A phenylalanine on a helix is the landmark of this site on a phosphopantetheine-binding protein from Actinomycetes. The binder is a nanobody of 119 residues, numbered sequentially rather than by an antibody scheme. Every structure and binding effect described here is computed, and none is measured.

Target sequence: MDGLPLTSSGKLDRNALPAPEQSTTATGRGPRDHTEEVLCRLFAELLGVDEVGIDVDFFEHGGHSLLATRLIGRIRKELKVDVKVTMVFRSPTVAQLAAQIEKLSTSSRPQLRPMNV

Starting nanobody: QVQLVESGGGLVQAGGSLRLSCTASGRTFDILSMAWFRQAPGKEREFLATVLWDSGRTYYMDSVKGRFTISRDKGKNTVYLQMDSLKPEDTAVYYCTALEPDSDGELYWGQGTQVTVSS

Predicted complex (target, then binder):
């Protein structure tokens, strides 16, 4: 039940809103949907920077195989999709990776590992 | 299975150079990338550099960029680490790693080779 503060029209709690445009514009374009928002946060955490844009290449900013392994573990937990490490190498920006994750998310709604029975 | 064998470690004075090599042996397999890590006593393993196997693109940590050069020889399934301008803080066990496509992110690791840089 960890969501945003209660949505209320007319009652604006600024301390609960996303931070406004801060000083550090790391790389341009910001996230465009929930998947990109999660990935930008994970990139930033794993790379040890404050903020990343969606065109930031994971490997150009200190990413590597072991961090990629941790990234896919975090993605599986937070986004509930079964990504493989090769996907990070093939799609190393947030924008590219989000597009690949979208393809996986539209394949099925898993429940007790649905299979052709 | 893939086995990784490092070589080229040793003792060198500060400012000197060493070249490490690591050969992947075993049955025919695809390599997605190979990389070098190091671990100094009492510290966690630290990533240094990686090379993507098909394209040859390389990535480096800032701490070694300009001093270390990773390269590969696809015909020999071998990755190299040329280490120049060595400093005492580069003293560590150096590990080679390999990653196959379609793995769950499991890395193959070599046994490591010791590099010691005296001041």
């Amino acid at each position: 039940m960890d969501g945003l503060p209660l949505t209320s029209s007319g009652k604006l709690d600024r301390n609960a809103l996303p931070a406004p445009e801060q000083s550090t514009t790391a790389t341009g374009r910001g996230p465009r949907d929930h998947t990109e928002e999660v990935l930008c946060r994970l990139f930033a955490e794993l790379l040890g920077v404050d903020e990343v844009g969606i065109d930031v290449d994971f490997f150009e900013h200190g990413g590597h195989s072991l961090l990629a392994t941790r990234l896919i573990g975090r993605i599986r937990k937070e986004l509930k999709v079964d990504v493989k490490v090769t996907m990070v190498f093939r799609s190393p920006t947030v924008a590219q990776l989000a597009a690949q994750i979208e393809k996986l998310s539209t394949s099925s709604r898993p429940q007790l590992r649905p299979m052709n029975v | 299975q893939v086995q990784l064998v490092e070589s080229g470690g040793g003792l060198v004075q500060a400012g000197g150079s060493l070249r490490l090599s690591c050969t992947a042996s075993g049955r025919t397999f695809d390599i997605l990338s190979m990389a070098w890590f190091r671990q100094a006593p009492g510290k966690e393993r630290e990533f240094l550099a990686t090379v993507l196997w098909d394209s040859g693109r390389t990535y480096y940590m800032d701490s070694v960029k300009g001093r270390f050069t990773i390269s590969r020889d696809k015909g020999k399934n071998t990755v190299y680490l040329q280490m120049d301008s060595l400093k005492p803080e580069d003293t560590a066990v150096y590990y080679c790693t390999a990653l196959e496509p379609d793995s769950d992110g499991e890395l193959y690791w070599g046994q490591g080779t010791q590099v010691t840089v005296s001041s």

In the starting model, that landmark, the target's Phe89, touches binder residues from all three CDR loops: Leu32, Ser33, Leu52 and Leu99. Elsewhere, the binder's Arg57 and Tyr59 meet the target's Glu60, and the binder's Asp104 pairs with the target's Arg76 and Lys84. Every swap is made in the nanobody, and each design is compared with the reference, the best design so far.

## Design 1: position 32

What does p.Leu32Ile do in CDR1? It is predicted to be neutral, and the starting design remains the reference. Isoleucine rests against the target's Thr86 and Phe89 just as leucine does, so a hydrophobic side chain of equal size seems to serve. A backbone hydrogen bond from the binder's Gly105 to the target's Thr69 disappears at no evident cost.

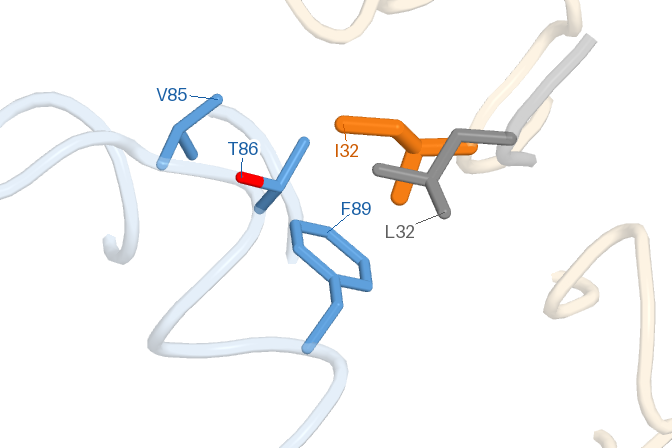
The p.Leu32Ile swap beside target Val85, Thr86 and Phe89, with the old side chain gray, the new one orange and target residues blue. In every panel, a dashed line is a polar contact in that particular model; the text follows the consensus of the predictions, so the two can differ.

## Design 2: positions 32 and 59

How does p.Leu32Ser/p.Tyr59Arg, spanning CDR1 and CDR2, fare? Computed binding goes down, and both swaps are dropped. In the reference, Leu32 covers the target's Thr86 and Phe89, while Tyr59 lies against its Phe59 and Glu60. The variant cannot be placed reliably. Both swaps trade packing surface for polarity, so either could be responsible.

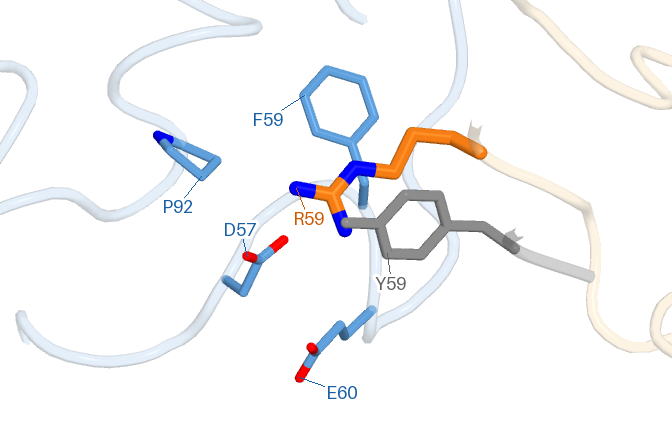
The p.Tyr59Arg swap with target Asp57, Phe59, Glu60 and Pro92.

## Design 3: position 99

What follows from p.Leu99Arg in CDR3? The result is a poorer predicted binder, which is set aside. Leucine sits against the target's Val85 and Phe89, whereas the arginine variant has no dependable binding position. A long, charged side chain probably suits these nonpolar neighbors badly, since burying a charge means stripping away its water.

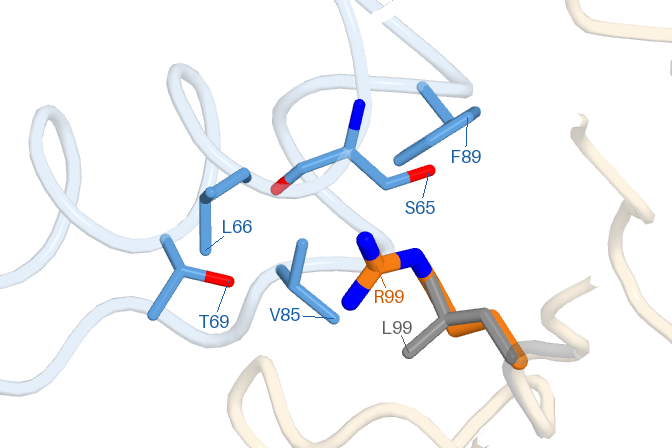
The p.Leu99Arg swap, overlaid on the earlier pose, with target Ser65, Leu66, Thr69, Val85 and Phe89.

## Design 4: position 57

Does p.Arg57Lys in CDR2 make a difference? Computed binding goes up, and this design becomes the reference. Arginine and lysine both form a salt bridge with the target's Glu60, so the contacts do not explain the gain. Lysine keeps the positive charge on a smaller end group, which may be easier to accommodate.

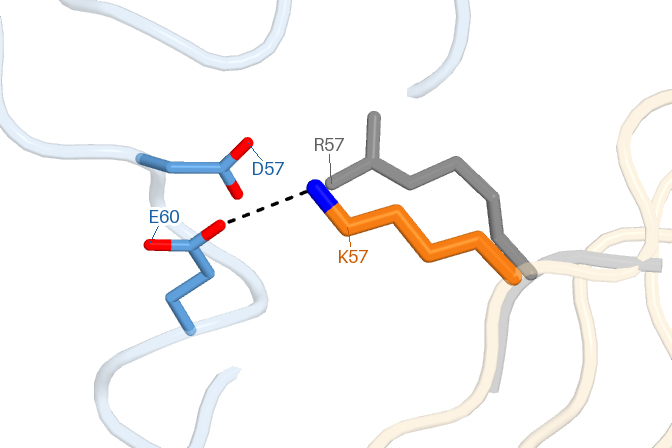
The p.Arg57Lys swap with target Asp57 and Glu60.

## Design 5: positions 33 and 55

What is the effect of p.Ser33Asp/p.Ser55Thr, in CDR1 and CDR2? The pair is predicted to be beneficial, and both swaps join Lys57 in the new reference. Like the serine it replaces, Asp33 hydrogen-bonds to the target's Ser65 and touches its Phe89. Neither residue at binder position 55 has a lasting target contact. A carboxylate may accept that hydrogen bond more strongly, but neither swap can be credited alone.

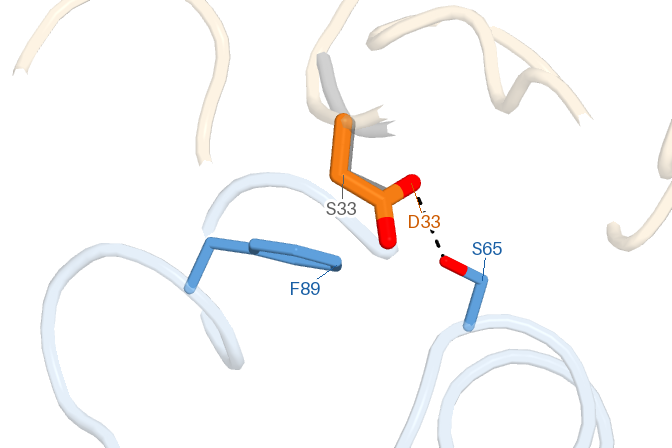
The p.Ser33Asp swap with target Ser65 and Phe89, the old binder overlaid on the new pose.

## Design 6: position 59

How does p.Tyr59Gln in CDR2 compare? In the model it scores below the reference and is not kept. Tyrosine's packing against the target's Phe59 and Glu60 gives way to a hydrogen bond from glutamine to the Phe59 backbone. The binder's framework residue Phe37 also loses touch with the target's His64. The polar bond apparently cannot make up for the ring's broad surface.

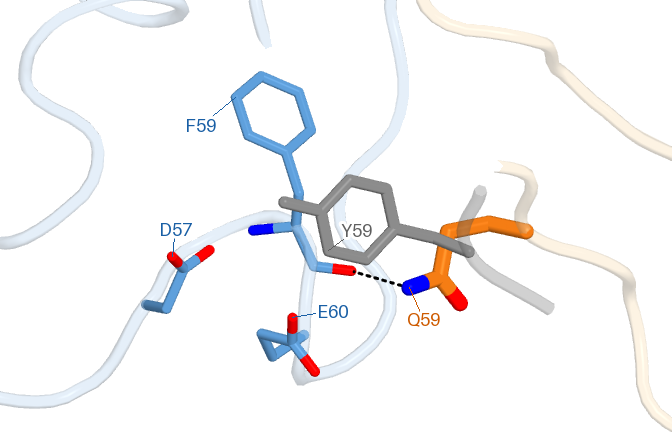
The p.Tyr59Gln swap with target Asp57, Phe59 and Glu60.

## Design 7: position 32

What happens with p.Leu32Phe in CDR1? Computed binding goes down sharply, so leucine stays. In the reference it nestles against the target's Val85, Thr86 and Phe89, but with phenylalanine no trustworthy complex emerges. Since isoleucine is tolerated here, the likely problem is the bulk and rigidity of the ring.

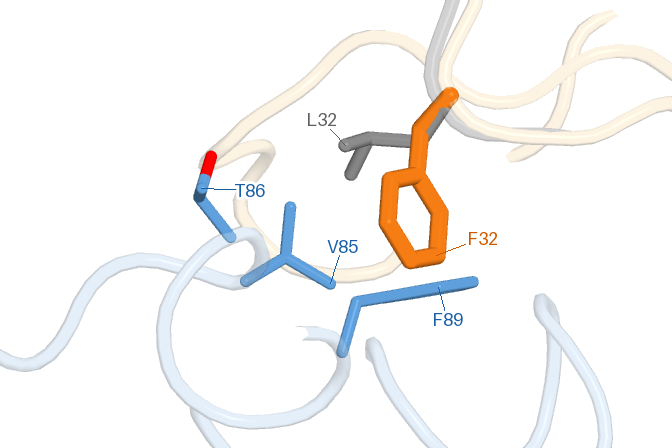
The p.Leu32Phe swap, overlaid on the earlier pose, with target Val85, Thr86 and Phe89.

## Design 8: position 107

Where does p.Leu107Asp in CDR3 lead? It gives a poorer predicted binder, and the reference stands. Leucine lies against the target's Ser65 and Leu66. With aspartate the nanobody docks differently, and the new side chain touches the target's Lys84 and forms a salt bridge with it. That charge pair seems a poor exchange for the original nonpolar packing.

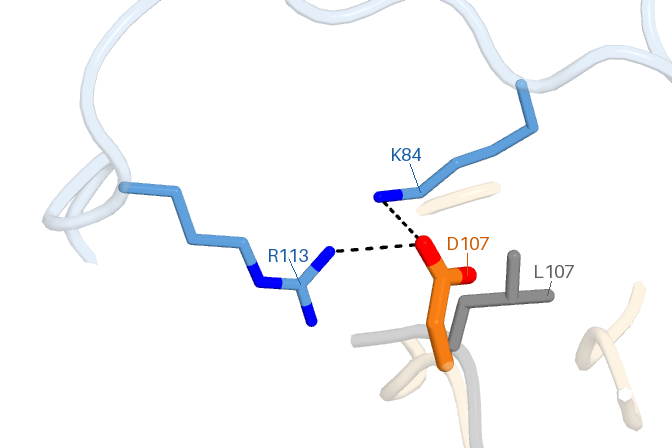
The p.Leu107Asp swap with target Lys84 and Arg113, the old binder overlaid on the new pose.

## Design 9: positions 33 and 59

What comes of p.Asp33Asn/p.Tyr59Ile, in CDR1 and CDR2? The combination is predicted to be strongly deleterious and is discarded. Asp33 normally meets the target's Ser65 and Phe89, and Tyr59 its Phe59 and Glu60, but this variant's placement is too uncertain to read contacts from. It removes a charge and an aromatic ring at once, and either loss might matter.

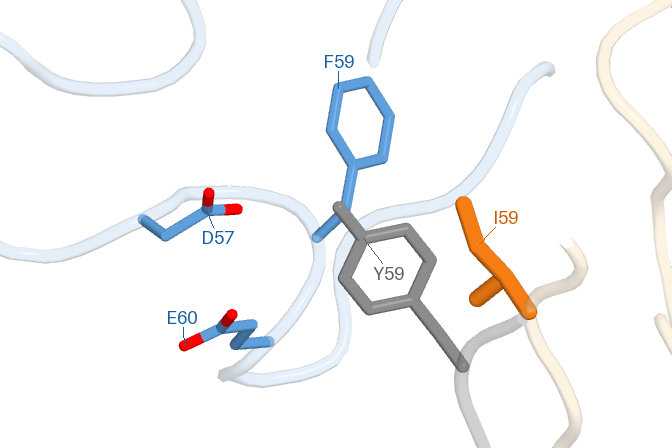
The p.Tyr59Ile swap with target Asp57, Phe59 and Glu60.

## Design 10: positions 33 and 59

How does p.Asp33Phe/p.Tyr59Arg perform at the same positions? Its modelled binding scores far below the reference, and neither swap is retained. No reliable arrangement is found. Phenylalanine cannot reproduce aspartate's hydrogen bond to the target's Ser65 and may crowd its Phe89. Arginine could in principle pair with the target's Glu60, but it gives up the tyrosine ring. The two effects cannot be separated.

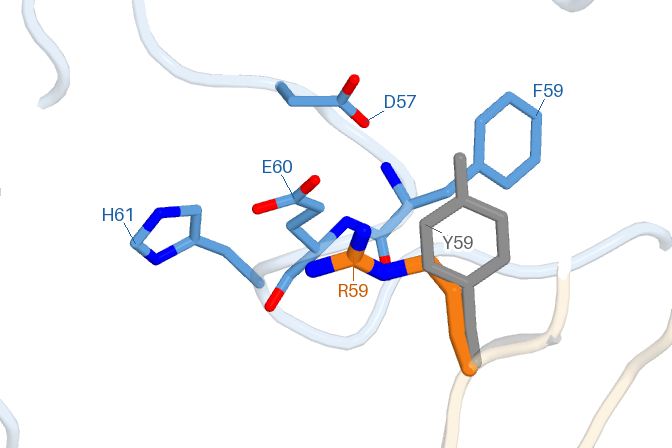
The p.Tyr59Arg swap, overlaid on the earlier pose, with target Asp57, Phe59, Glu60 and His61.

## Design 11: position 52

What does p.Leu52Phe do in CDR2? It yields a much better predicted binder, which becomes the reference and carries Asp33, Thr55 and Lys57 forward. Leucine reaches only the target's Phe89, while phenylalanine packs against both its Phe59 and Phe89. The larger ring probably fills the space between them, linking the two into one aromatic cluster. The same swap at binder position 32 has the opposite effect, so the available room appears to matter.

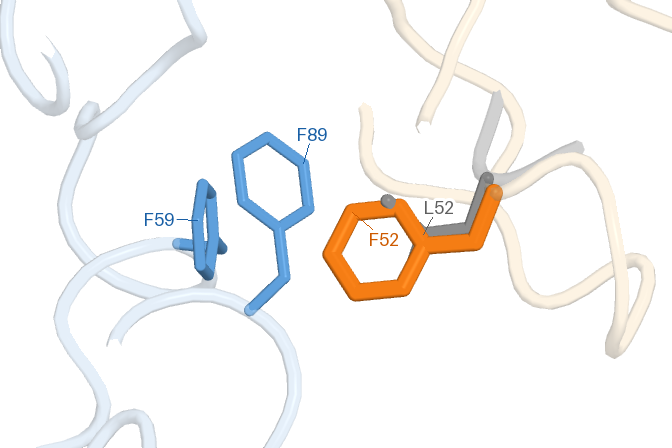
The p.Leu52Phe swap with target Phe59 and Phe89.

## Design 12: position 103

What is the outcome of p.Ser103Pro in CDR3? Computed binding goes down steeply, and serine is retained. Serine only grazes the target's Val85, yet the proline variant has no convincing docked position. So slight a contact hardly explains the loss. Proline restricts the backbone and may distort the loop that presents the binder's Asp104 to the target's Arg76.

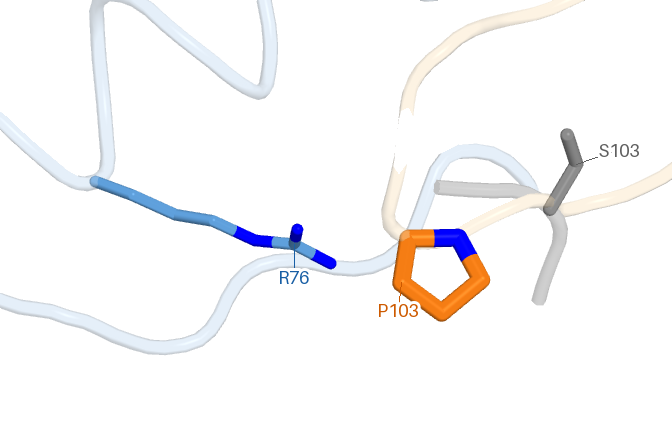
The p.Ser103Pro swap, overlaid on the earlier pose, with target Arg76.

## Design 13: position 33

How does p.Asp33Thr in CDR1 turn out? It is a much poorer predicted binder, so aspartate stays. Both side chains touch the target's Phe89. Elsewhere, the binder's Asp104 gains packing against the target's Arg76, while the binder's Leu99 loses contact with the target's Ser65. These small changes do not account for so large a drop, though losing the charge or adding a branch near the backbone might contribute.

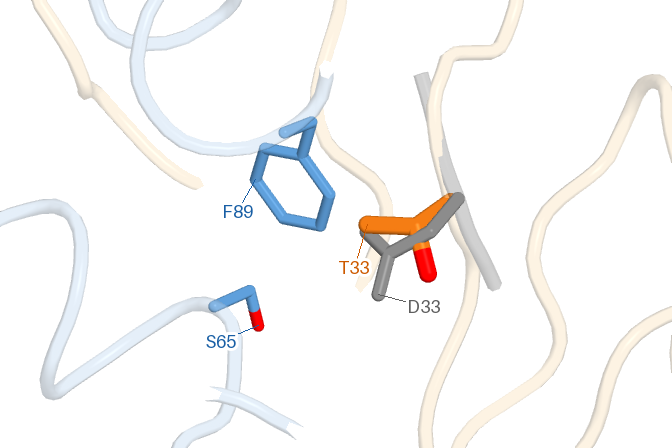
The p.Asp33Thr swap with target Ser65 and Phe89.

## Design 14: position 99

What does p.Leu99Gly bring to CDR3? The swap is predicted to be severely deleterious and is left behind. In the reference, leucine spans the target's Ser65, Val85 and Phe89, and without it the model cannot settle on a complex. Glycine has no side chain, so it probably leaves a cavity and may also loosen the loop.

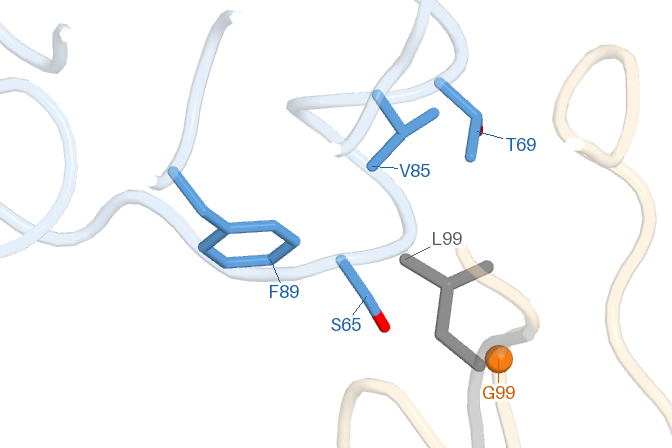
The p.Leu99Gly swap with target Ser65, Thr69, Val85 and Phe89.

## Design 15: position 99

And what about p.Leu99Val? Its computed binding scores below the reference, which is unchanged. Valine merely brushes the target's Ser65 and Val85 and loses leucine's contact with Phe89, although the backbone hydrogen bond from binder Gly105 to target Thr69 returns. Taken with arginine and glycine, this suggests that the position needs both nonpolar character and leucine's reach.

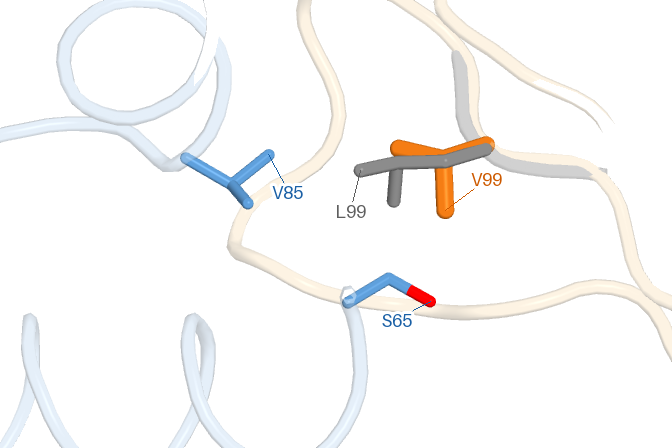
The p.Leu99Val swap with target Ser65 and Val85, the old binder overlaid on the new pose.

## Design 16: position 59

What results from p.Tyr59Glu in CDR2? Computed binding goes down by a wide margin, and tyrosine is kept. Glutamate makes only faint contact with the target's Phe59 and Glu60, where tyrosine packs against both, and the nanobody shifts on the target. Like glutamine it lacks the ring, and its negative charge may also be repelled by Glu60.

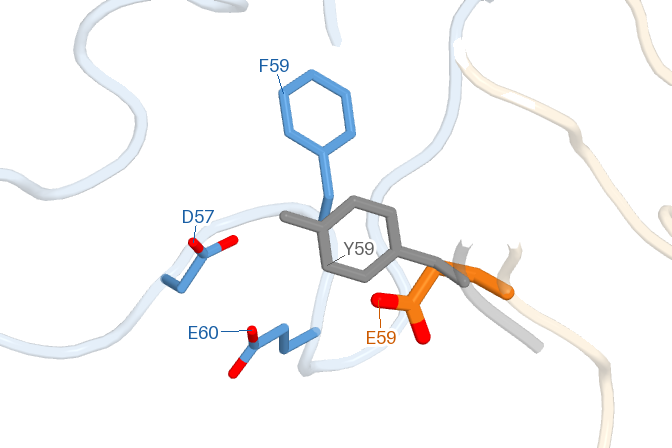
The p.Tyr59Glu swap with target Asp57, Phe59 and Glu60.

## Design 17: position 107

How does p.Leu107Gly in CDR3 fare? The design is a far poorer predicted binder and does not replace the reference. Leucine leans on the target's Leu66, whereas the glycine variant cannot be positioned with confidence. As with aspartate, losing this leucine-to-leucine packing is a plausible cause, and extra loop flexibility may add to it.

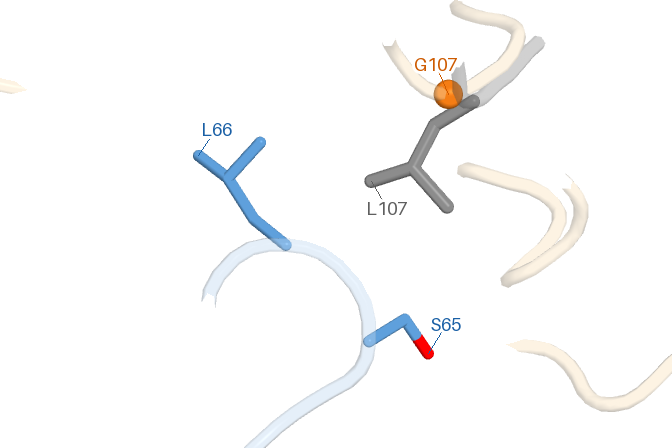
The p.Leu107Gly swap, overlaid on the earlier pose, with target Ser65 and Leu66.

## The overall picture

The best is design 11, which carries p.Ser33Asp/p.Leu52Phe/p.Ser55Thr/p.Arg57Lys. It is a much better predicted binder than the starting nanobody, although confidence in its modelled interface is only moderate.

Final nanobody: QVQLVESGGGLVQAGGSLRLSCTASGRTFDILDMAWFRQAPGKEREFLATVFWDTGKTYYMDSVKGRFTISRDKGKNTVYLQMDSLKPEDTAVYYCTALEPDSDGELYWGQGTQVTVSS

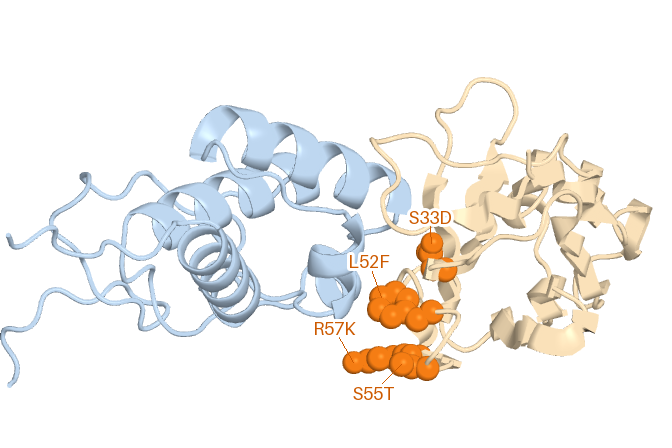
The whole final complex, with the target pale blue, the binder pale orange and side chains that differ from the start as orange spheres.

The predictions favor a close nonpolar fit around the target's Phe89, Phe59 and Val85. On the binder, that means phenylalanine at 52 to bridge the two target rings, leucine or isoleucine at 32, and leucine at 99. Tyrosine is favored at 59, against the target's Phe59 and Glu60, and leucine at 107, against its Leu66. The binder's Phe37 and Phe47 rest on the target's His64, but neither is varied.

Among polar binder positions, the predictions prefer aspartate to threonine at 33 and lysine to arginine at 57, although Lys57's salt bridge is not a steady feature of the final model. The binder's Asp104, also never varied, keeps its salt bridge with the target's Arg76.

The changes to avoid, as modelled, are a bulky ring at binder position 32, shorter or charged side chains at 99 and 107, loss of the ring at 59, and proline at 103. Where a swap trades packing for a new hydrogen bond or salt bridge, the predictions favor keeping the packing.